# Designing a nanobody against molybdopterin converting factor subunit 1

The target is molybdopterin converting factor subunit 1 from Gammaproteobacteria.

Target sequence: MMKLVYFARIREQLGRDEEELALPSGVGTLAELIDWLARRGEPWSRVLRAPDLICARNQEVVSPEATLSDNDEVAFFPPVTGG

Starting nanobody, numbered sequentially along the chain: QVQLQESGGGLVQAGGSLTLSCAVSGLKPFQYIVGWFRQAPGKEREFVAAINWLLGITYYTDSVKGRFTISRDNAKNTVFLQMNSLKPEDTAVYYCAALDWDEDLDSPTEEDVRYWGQGTQVTVSS

Modelled complex:
């Protein structure tokens, strides 16, 4: 089971802070996972396709090309403001 | 159980240096902003410095900018506060603190802190 965690504004916009799911069939990368989640419709499609979304796999920032495995933890963060 | 364990406090002469360490366990550090507050005698705990663990972005209160440097070591789950050019006004109990991850951190107060350490005394003599 993968664990998905949503932080800060992402959590607020989606209305949940986490979920567990099996790695979906045909999903091997972070980009593909995002596409799969976005198919849920609004607000998922808008929130997870926002520019400058920050994604981490197992506590490290990763690019959309990052490969996923069935026991990974994936976290989604909004961009950080300049302070 | 979450634990924040400080070390490195002590007595130092003005102009001297100390390094504080905070070993973190029972939480996933990348989900937090971790740092330091301090409490001088008769005062409230005030923010000193913090680091967004995931991104490495650092925050400092004005009175320590240029003198203190915060850093982290992912392999050791440890945050360090390098304190240089210490002044008697820096005398306080220093507390490690973990705050929920926040995209807009500005002027944190002790109400923003989710977990506290036990504190370590830093005394700067003239």
């Amino acid at each position: 089971m993968m664990k998905l965690v949503y932080f800060a504004r992402i959590r607020e916009q989606l209305g949940r802070d986490e979920e567990e799911l099996a790695l979906p069939s045909g999903v091997g990368t972070l980009a593909e996972l995002i596409d799969w989640l976005a198919r849920r419709g609004e607000p998922w499609s808008r929130v997870l396709r926002a520019p400058d979304l920050i994604c981490a796999r197992n506590q490290e920032v990763v690019s959309p090309e990052a490969t996923l495995s069935d026991n990974d933890e994936v976290a989604f963060f909004p961009p950080v403001t300049g302070g | 159980q979450v634990q924040l364990q400080e070390s490195g406090g002590g007595l130092v002469q003005a102009g001297g240096s100390l390094t504080l360490s905070c070993a973190v366990s029972g939480l996933k550090p990348f989900q937090y902003i971790v740092g330091w507050f301090r409490q001088a005698p008769g005062k409230e705990r005030e923010f000193v410095a913090a680091i967004n663990w995931l991104l490495g972005i650092t925050y400092y209160t004005d009175s320590v900018k240029g003198r203190f440097t915060i850093s982290r070591d992912n392999a050791k789950n440890t945050v360090f506060l390098q304190m240089n050019s210490l002044k008697p006004e820096d005398t306080a109990v220093y507390y490690c603190a973990a705050l929920d991850w926040d995209e807009d951190l500005d002027s944190p107060t002790e109400e923003d802190v989710r977990y506290w350490g036990q504190g370590t005394q830093v005394t700067v003599s003239s």

Nothing here is measured in the lab: every structure and every outcome is a computational prediction.

## 1. K28->R

The K28->R mutant, altered in the binder's CDR1 loop, ranks lower than the starting design, which remains the reference. Lysine forms a salt bridge with target E73 while lying near the like charge of target K3. Arginine keeps both the attraction and the potential repulsion, so the contacts do not explain the drop.

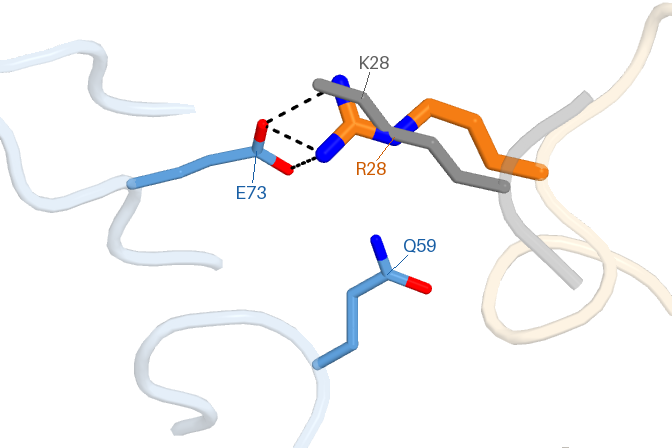
K28->R near target Q59 and E73, with the old side chain in gray, the new one in orange and target residues in blue. Each close-up shows one of several predicted models, with close polar atoms joined by dashes; the discussion ignores those that don't recur across predictions.

## 2. E103->T

With E103->T in CDR3, the nanobody is predicted to bind worse. The glutamate makes a salt bridge with target R9, rests against P78 and hydrogen bonds to T81 through its own backbone. Threonine, shorter and uncharged, holds no lasting contact.

Elsewhere, binder L54 gains contact with target A56 and binder W101 bonds to the backbone of target P78, but binder I57 loses target V80 and binder D104 loses its hydrogen bond to target T81. The salt bridge may help hold CDR3 in register. The reference keeps E103.

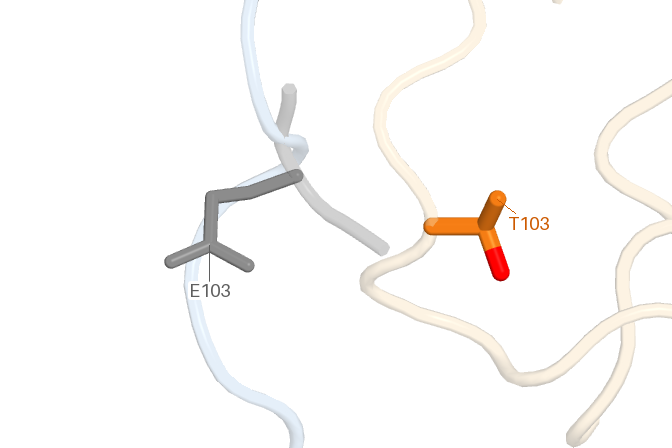
E103->T, with the old binder overlaid on the new pose and no target residue near enough to draw.

## 3. V34->L

The change V34->L in CDR1 ranks higher and becomes the reference. Neither valine nor leucine makes a persistent contact with the target, so any benefit is presumably indirect. The extra carbon might improve packing within the nanobody and support its binding loops.

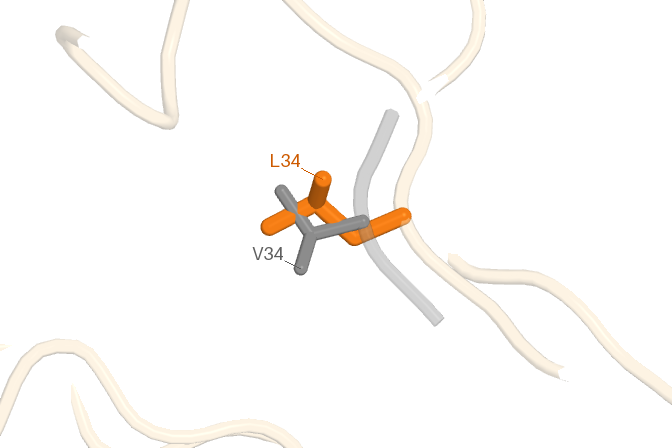
V34->L, with no target residue near enough to draw.

## 4. N52->S

N52->S, in CDR2, ranks far lower and is discarded. The asparagine only grazes target V80, yet with serine the complex has no reliable predicted pose. So light a contact hardly accounts for this. Asparagine often shapes loops through internal hydrogen bonds, and here it may position binder L54 and L55.

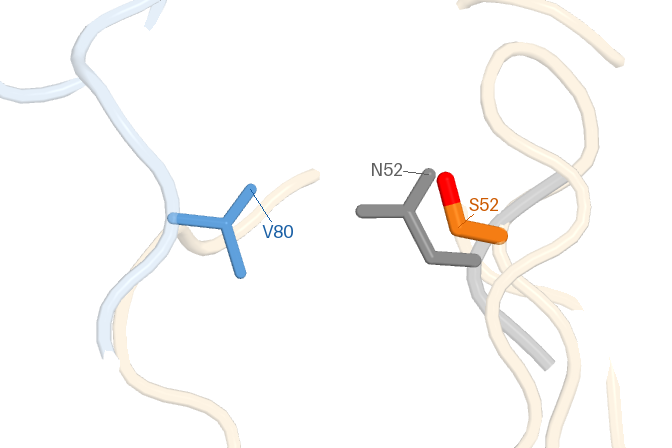
N52->S beside target V80.

## 5. Y59->R

Making the CDR2 change Y59->R gives a mutant predicted to bind much worse. Tyrosine brushes target V80, whereas arginine has no stable contact. The lost contact is small for such an effect. Perhaps the ring supports neighboring binder residues, or a positive charge is poorly suited to the edge of a nonpolar patch. Y59 stays.

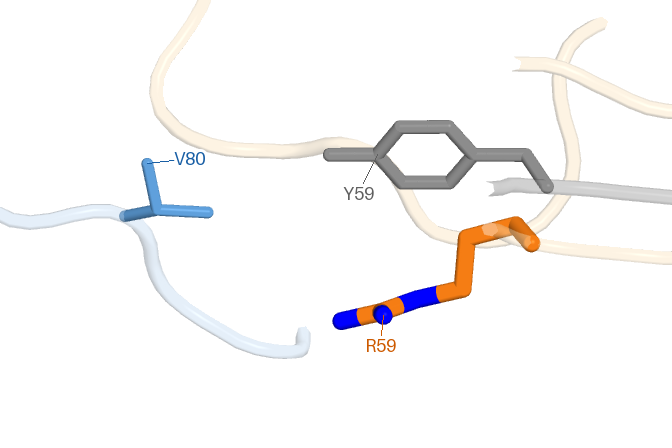
Y59->R beside target V80.

## 6. E103->S

The E103->S mutant ranks below the reference and is set aside. Glutamate lies against target R9 and P78, pairs with the charge of R9 and hydrogen bonds to T81. Serine retains only a faint contact with T81.

Binder L54 picks up target A56 and E60, and binder D102 meets target A8, while binder W101 loses A8 and binder D104 loses its bond to target T81. As with threonine, a short hydroxyl side chain appears unable to replace the reach and charge of glutamate.

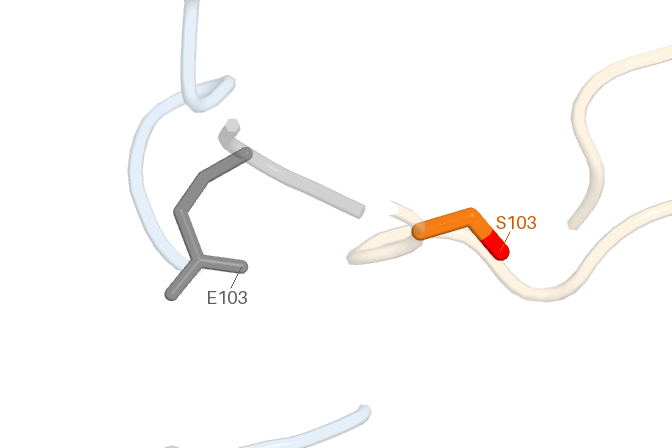
E103->S, with the old binder overlaid on the new pose and no target residue near enough to draw.

## 7. L55->P

For L55->P in CDR2, predicted binding is much worse. Leucine nestles against target I54 and V80, a good match of aliphatic side chains. With proline, the binder cannot be placed with confidence. Proline has less reach, restricts the backbone and lacks an amide hydrogen, so both packing and loop shape may suffer. The reference retains leucine.

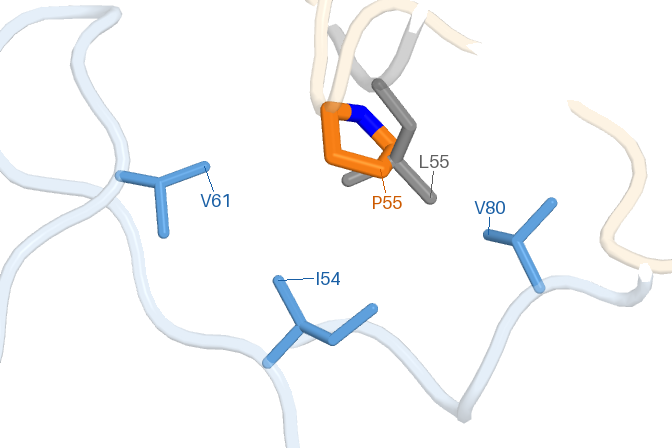
L55->P among target I54, V61 and V80.

## 8. K28->R

K28->R, now made in the design carrying L34, is predicted to bind better and becomes the reference. Both lysine and arginine form the salt bridge with target E73, and in this background neither lies close to target K3.

Arginine's broad guanidinium group can pair well with a carboxylate, and that may pay off once the like charge is out of range. This is only an inference, but the reversal from mutant 1 shows that a change must be judged in its current background.

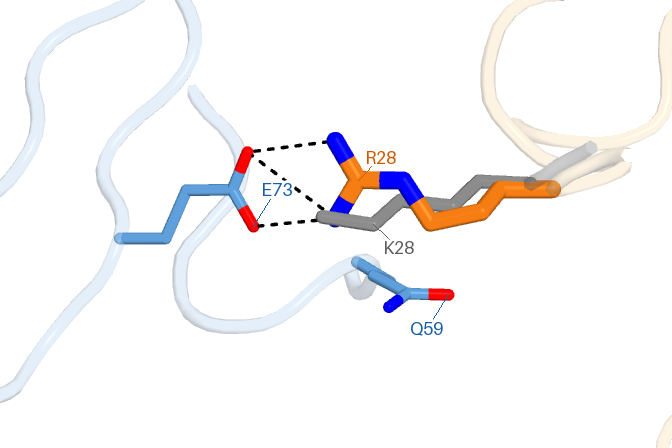
K28->R in the L34 background, near target Q59 and E73.

## 9. Q31->W

The CDR1 mutant Q31->W ranks far below the reference and is dropped. Glutamine leans on target F7. Tryptophan covers more of the target, touching V5, F7 and E73, but neighboring binder F30 loses its contact with target F77. The bulky indole probably shifts the loop, trading a useful aromatic contact for less valuable ones.

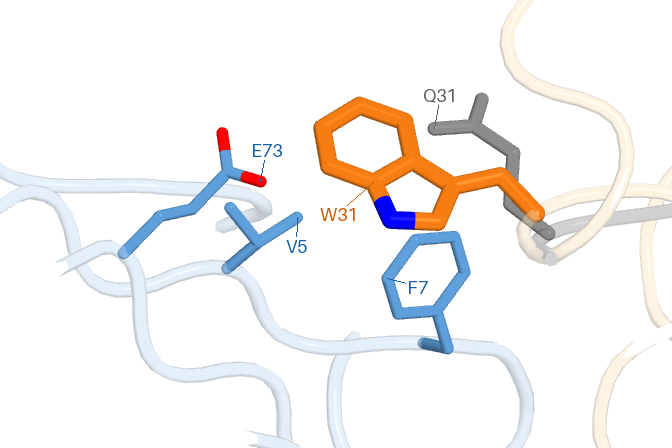
Q31->W with target V5, F7 and E73.

## 10. E103->R

Reversing the charge with E103->R leaves the nanobody predicted to bind much worse. The salt bridge to target R9 gives way to two positive groups close together, and the hydrogen bonds from position 103 to target T81 disappear. Arginine lies against target P79 and V80 instead, while binder I57 loses V80 and binder W101 loses target A8.

The penalty is larger than those of the neutral replacements, consistent with repulsion added to a lost attraction. E103 is retained.

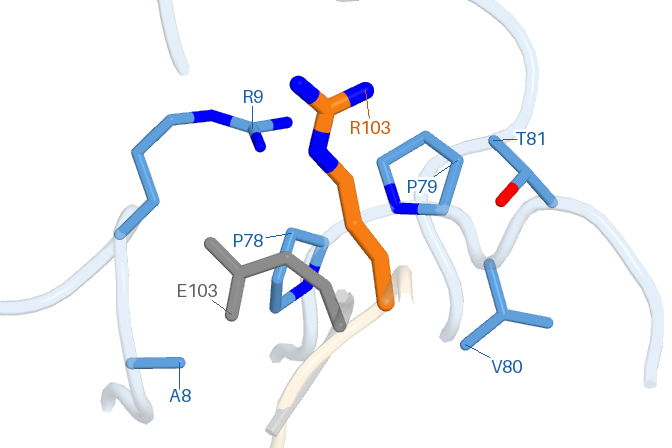
E103->R with target A8, R9, P78, P79, V80 and T81.

## 11. W101->Y

W101->Y, in CDR3, ranks much lower. Tryptophan spans target A8, F77, P78 and V80. Tyrosine keeps F77 and P78 and adds a hydrogen bond to the P78 backbone, but no longer reaches A8 or V80. This nonpolar surface seems to need the breadth of the double ring more than an extra polar bond. The reference keeps tryptophan.

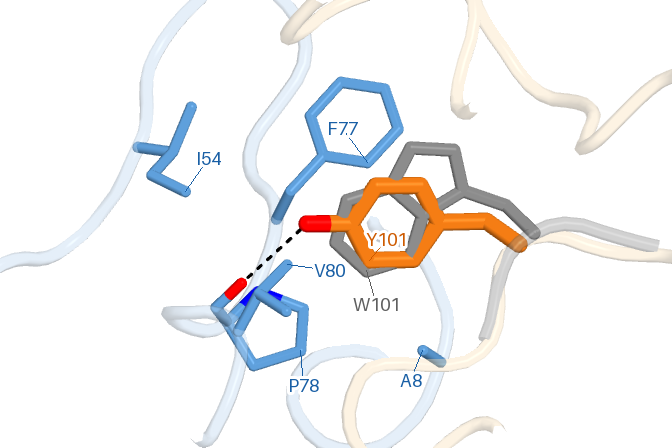
W101->Y with target A8, I54, F77, P78 and V80.

## 12. L55->F

The L55->F mutant is predicted to bind far worse and is not kept. Leucine's packing with target I54 and V80 gives way to a complex with no dependable pose. Phenylalanine is also hydrophobic, but its flat, larger ring may not fit. Together with the proline result, this suggests that shape matters here as well as nonpolar character.

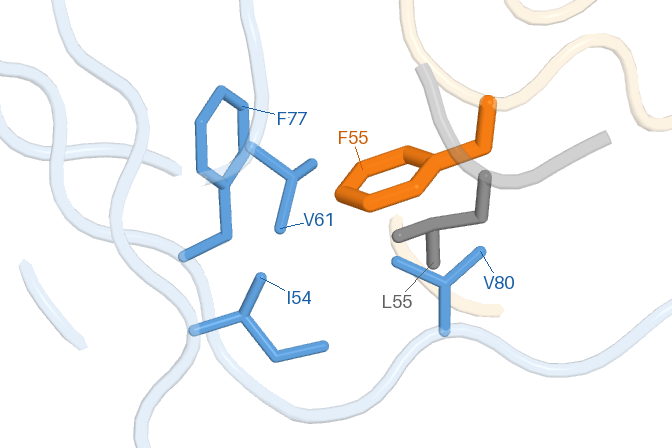
L55->F among target I54, V61, F77 and V80.

## 13. T58->P

T58->P in CDR2 ranks about level with the reference, which keeps threonine. Neither residue makes sustained contact with the target. The backbone here apparently accommodates proline, unlike position 55 in the same loop, but the added rigidity brings no evident gain.

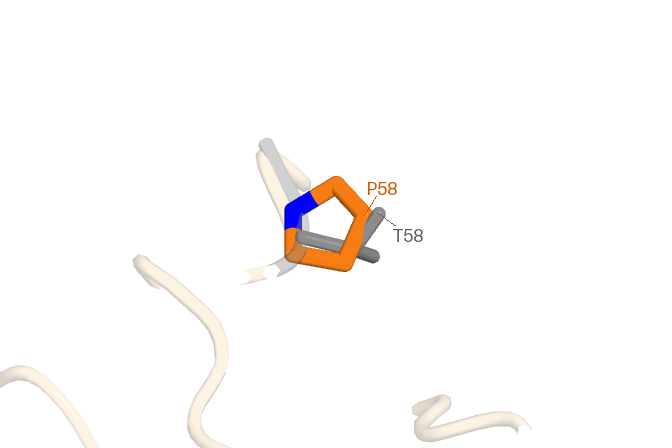
T58->P, with no target residue near enough to draw.

## 14. F30->S

Shrinking a CDR1 side chain with F30->S makes predicted binding much worse. Phenylalanine sits against target Q59 and F77. Serine still touches Q59 and hydrogen bonds to it, and binder R28 gains contact with Q59 too, but the F77 contact is gone. Mutant 9 also lost that contact, which supports the idea that the two aromatic rings belong together. F30 stays.

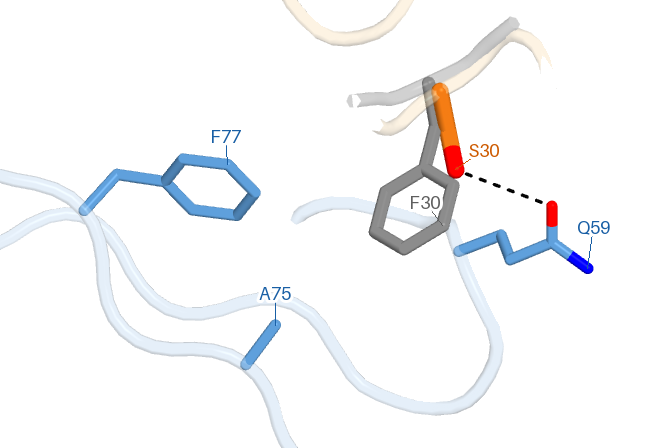
F30->S with target Q59, A75 and F77.

## 15. R28->N

With R28->N, the design ranks far lower, so arginine remains. The reference has a salt bridge to target E73, while the mutant yields no trustworthy pose. Asparagine is shorter and neutral, and losing the charge pair probably removes an anchor for CDR1.

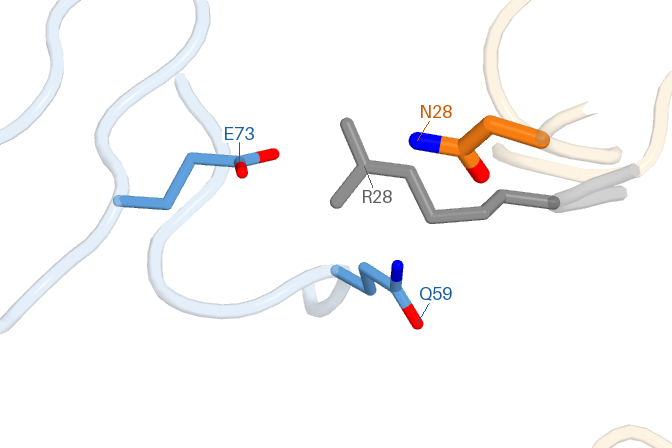
R28->N near target Q59 and E73.

## 16. L54->F

The CDR2 change L54->F is predicted to bind much worse and is rejected. Binder L54 fits against target E60, V61 and F77, but with phenylalanine the position of the binder becomes uncertain. As at position 55, a rigid ring may crowd a space that suits a branched aliphatic side chain.

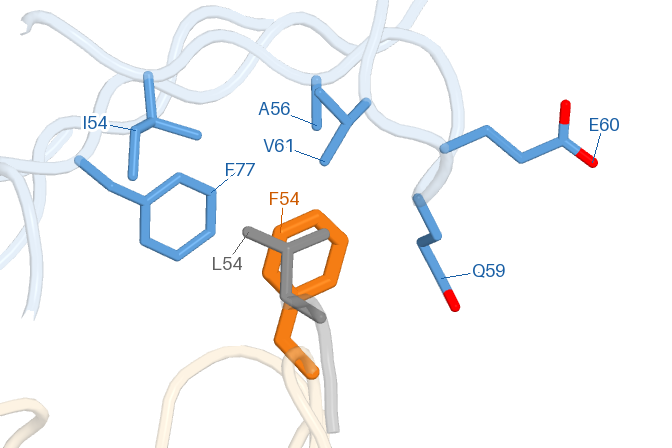
Binder L54->F with target I54, A56, Q59, E60, V61 and F77.

## 17. R28->S

R28->S ranks far below the reference and is not adopted. Serine only skims target Q59 and cannot reproduce arginine's salt bridge with target E73. Along with the asparagine mutant, it suggests that polarity alone is insufficient and that this position needs length and positive charge.

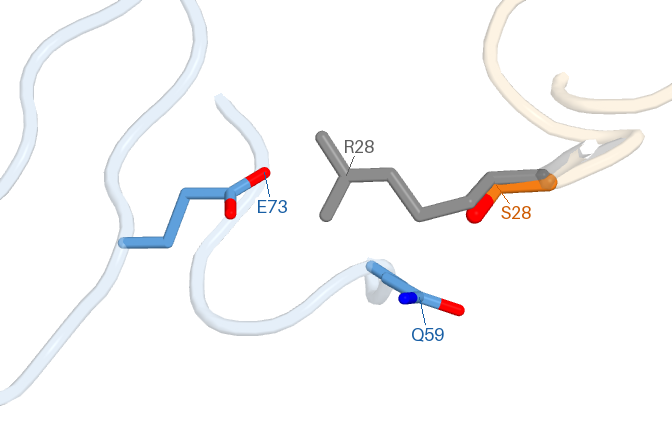
R28->S near target Q59 and E73.

## The best design

The best design is mutant 8, carrying V34->L and K28->R. It ranks far higher than the starting nanobody, and its interface is predicted with confidence.

Final sequence: QVQLQESGGGLVQAGGSLTLSCAVSGLRPFQYILGWFRQAPGKEREFVAAINWLLGITYYTDSVKGRFTISRDNAKNTVFLQMNSLKPEDTAVYYCAALDWDEDLDSPTEEDVRYWGQGTQVTVSS

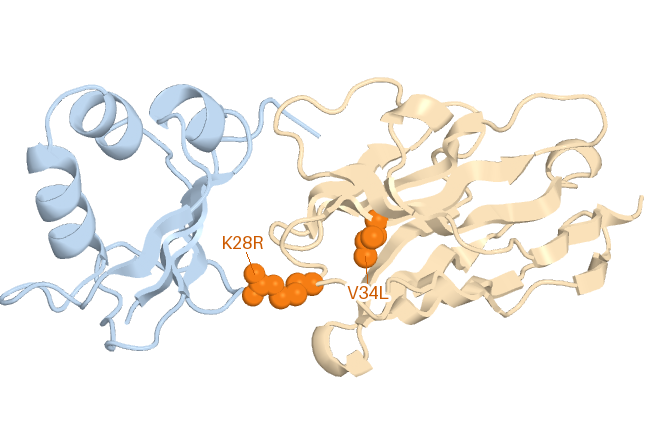
The whole final complex, with the target in pale blue, the binder in pale orange and the side chains that differ from the start as orange spheres.

## What this target wants from a binder

The predictions favor close nonpolar packing around target F77 and V80. Binder W101 supplies a broad ring across target A8, F77, P78 and V80, and binder F30 adds an aromatic contact with target F77. Leucines suit binder positions 54 and 55, the first against target E60, V61 and F77, the second against target I54 and V80. Binder Q31 touches target F7. Binder I57 on target V80 and binder D104 bonded to target T81 complete the interface, though neither is tested directly.

The predictions also favor two charge pairs: glutamate at binder position 103 for target R9, and a long, positive side chain at binder position 28 for target E73. Arginine outranks lysine there only in the background with L34, which itself helps without contacting the target.

The changes to avoid are short neutral residues at either salt bridge, a positive charge facing target R9, extra bulk at binder positions 31, 54 and 55, proline at 55, and smaller side chains at 30 and 101. Binder N52 and Y59 are best kept despite their light contacts. In these predictions, an added hydrogen bond or a wider footprint does not make up for lost packing at the nonpolar center.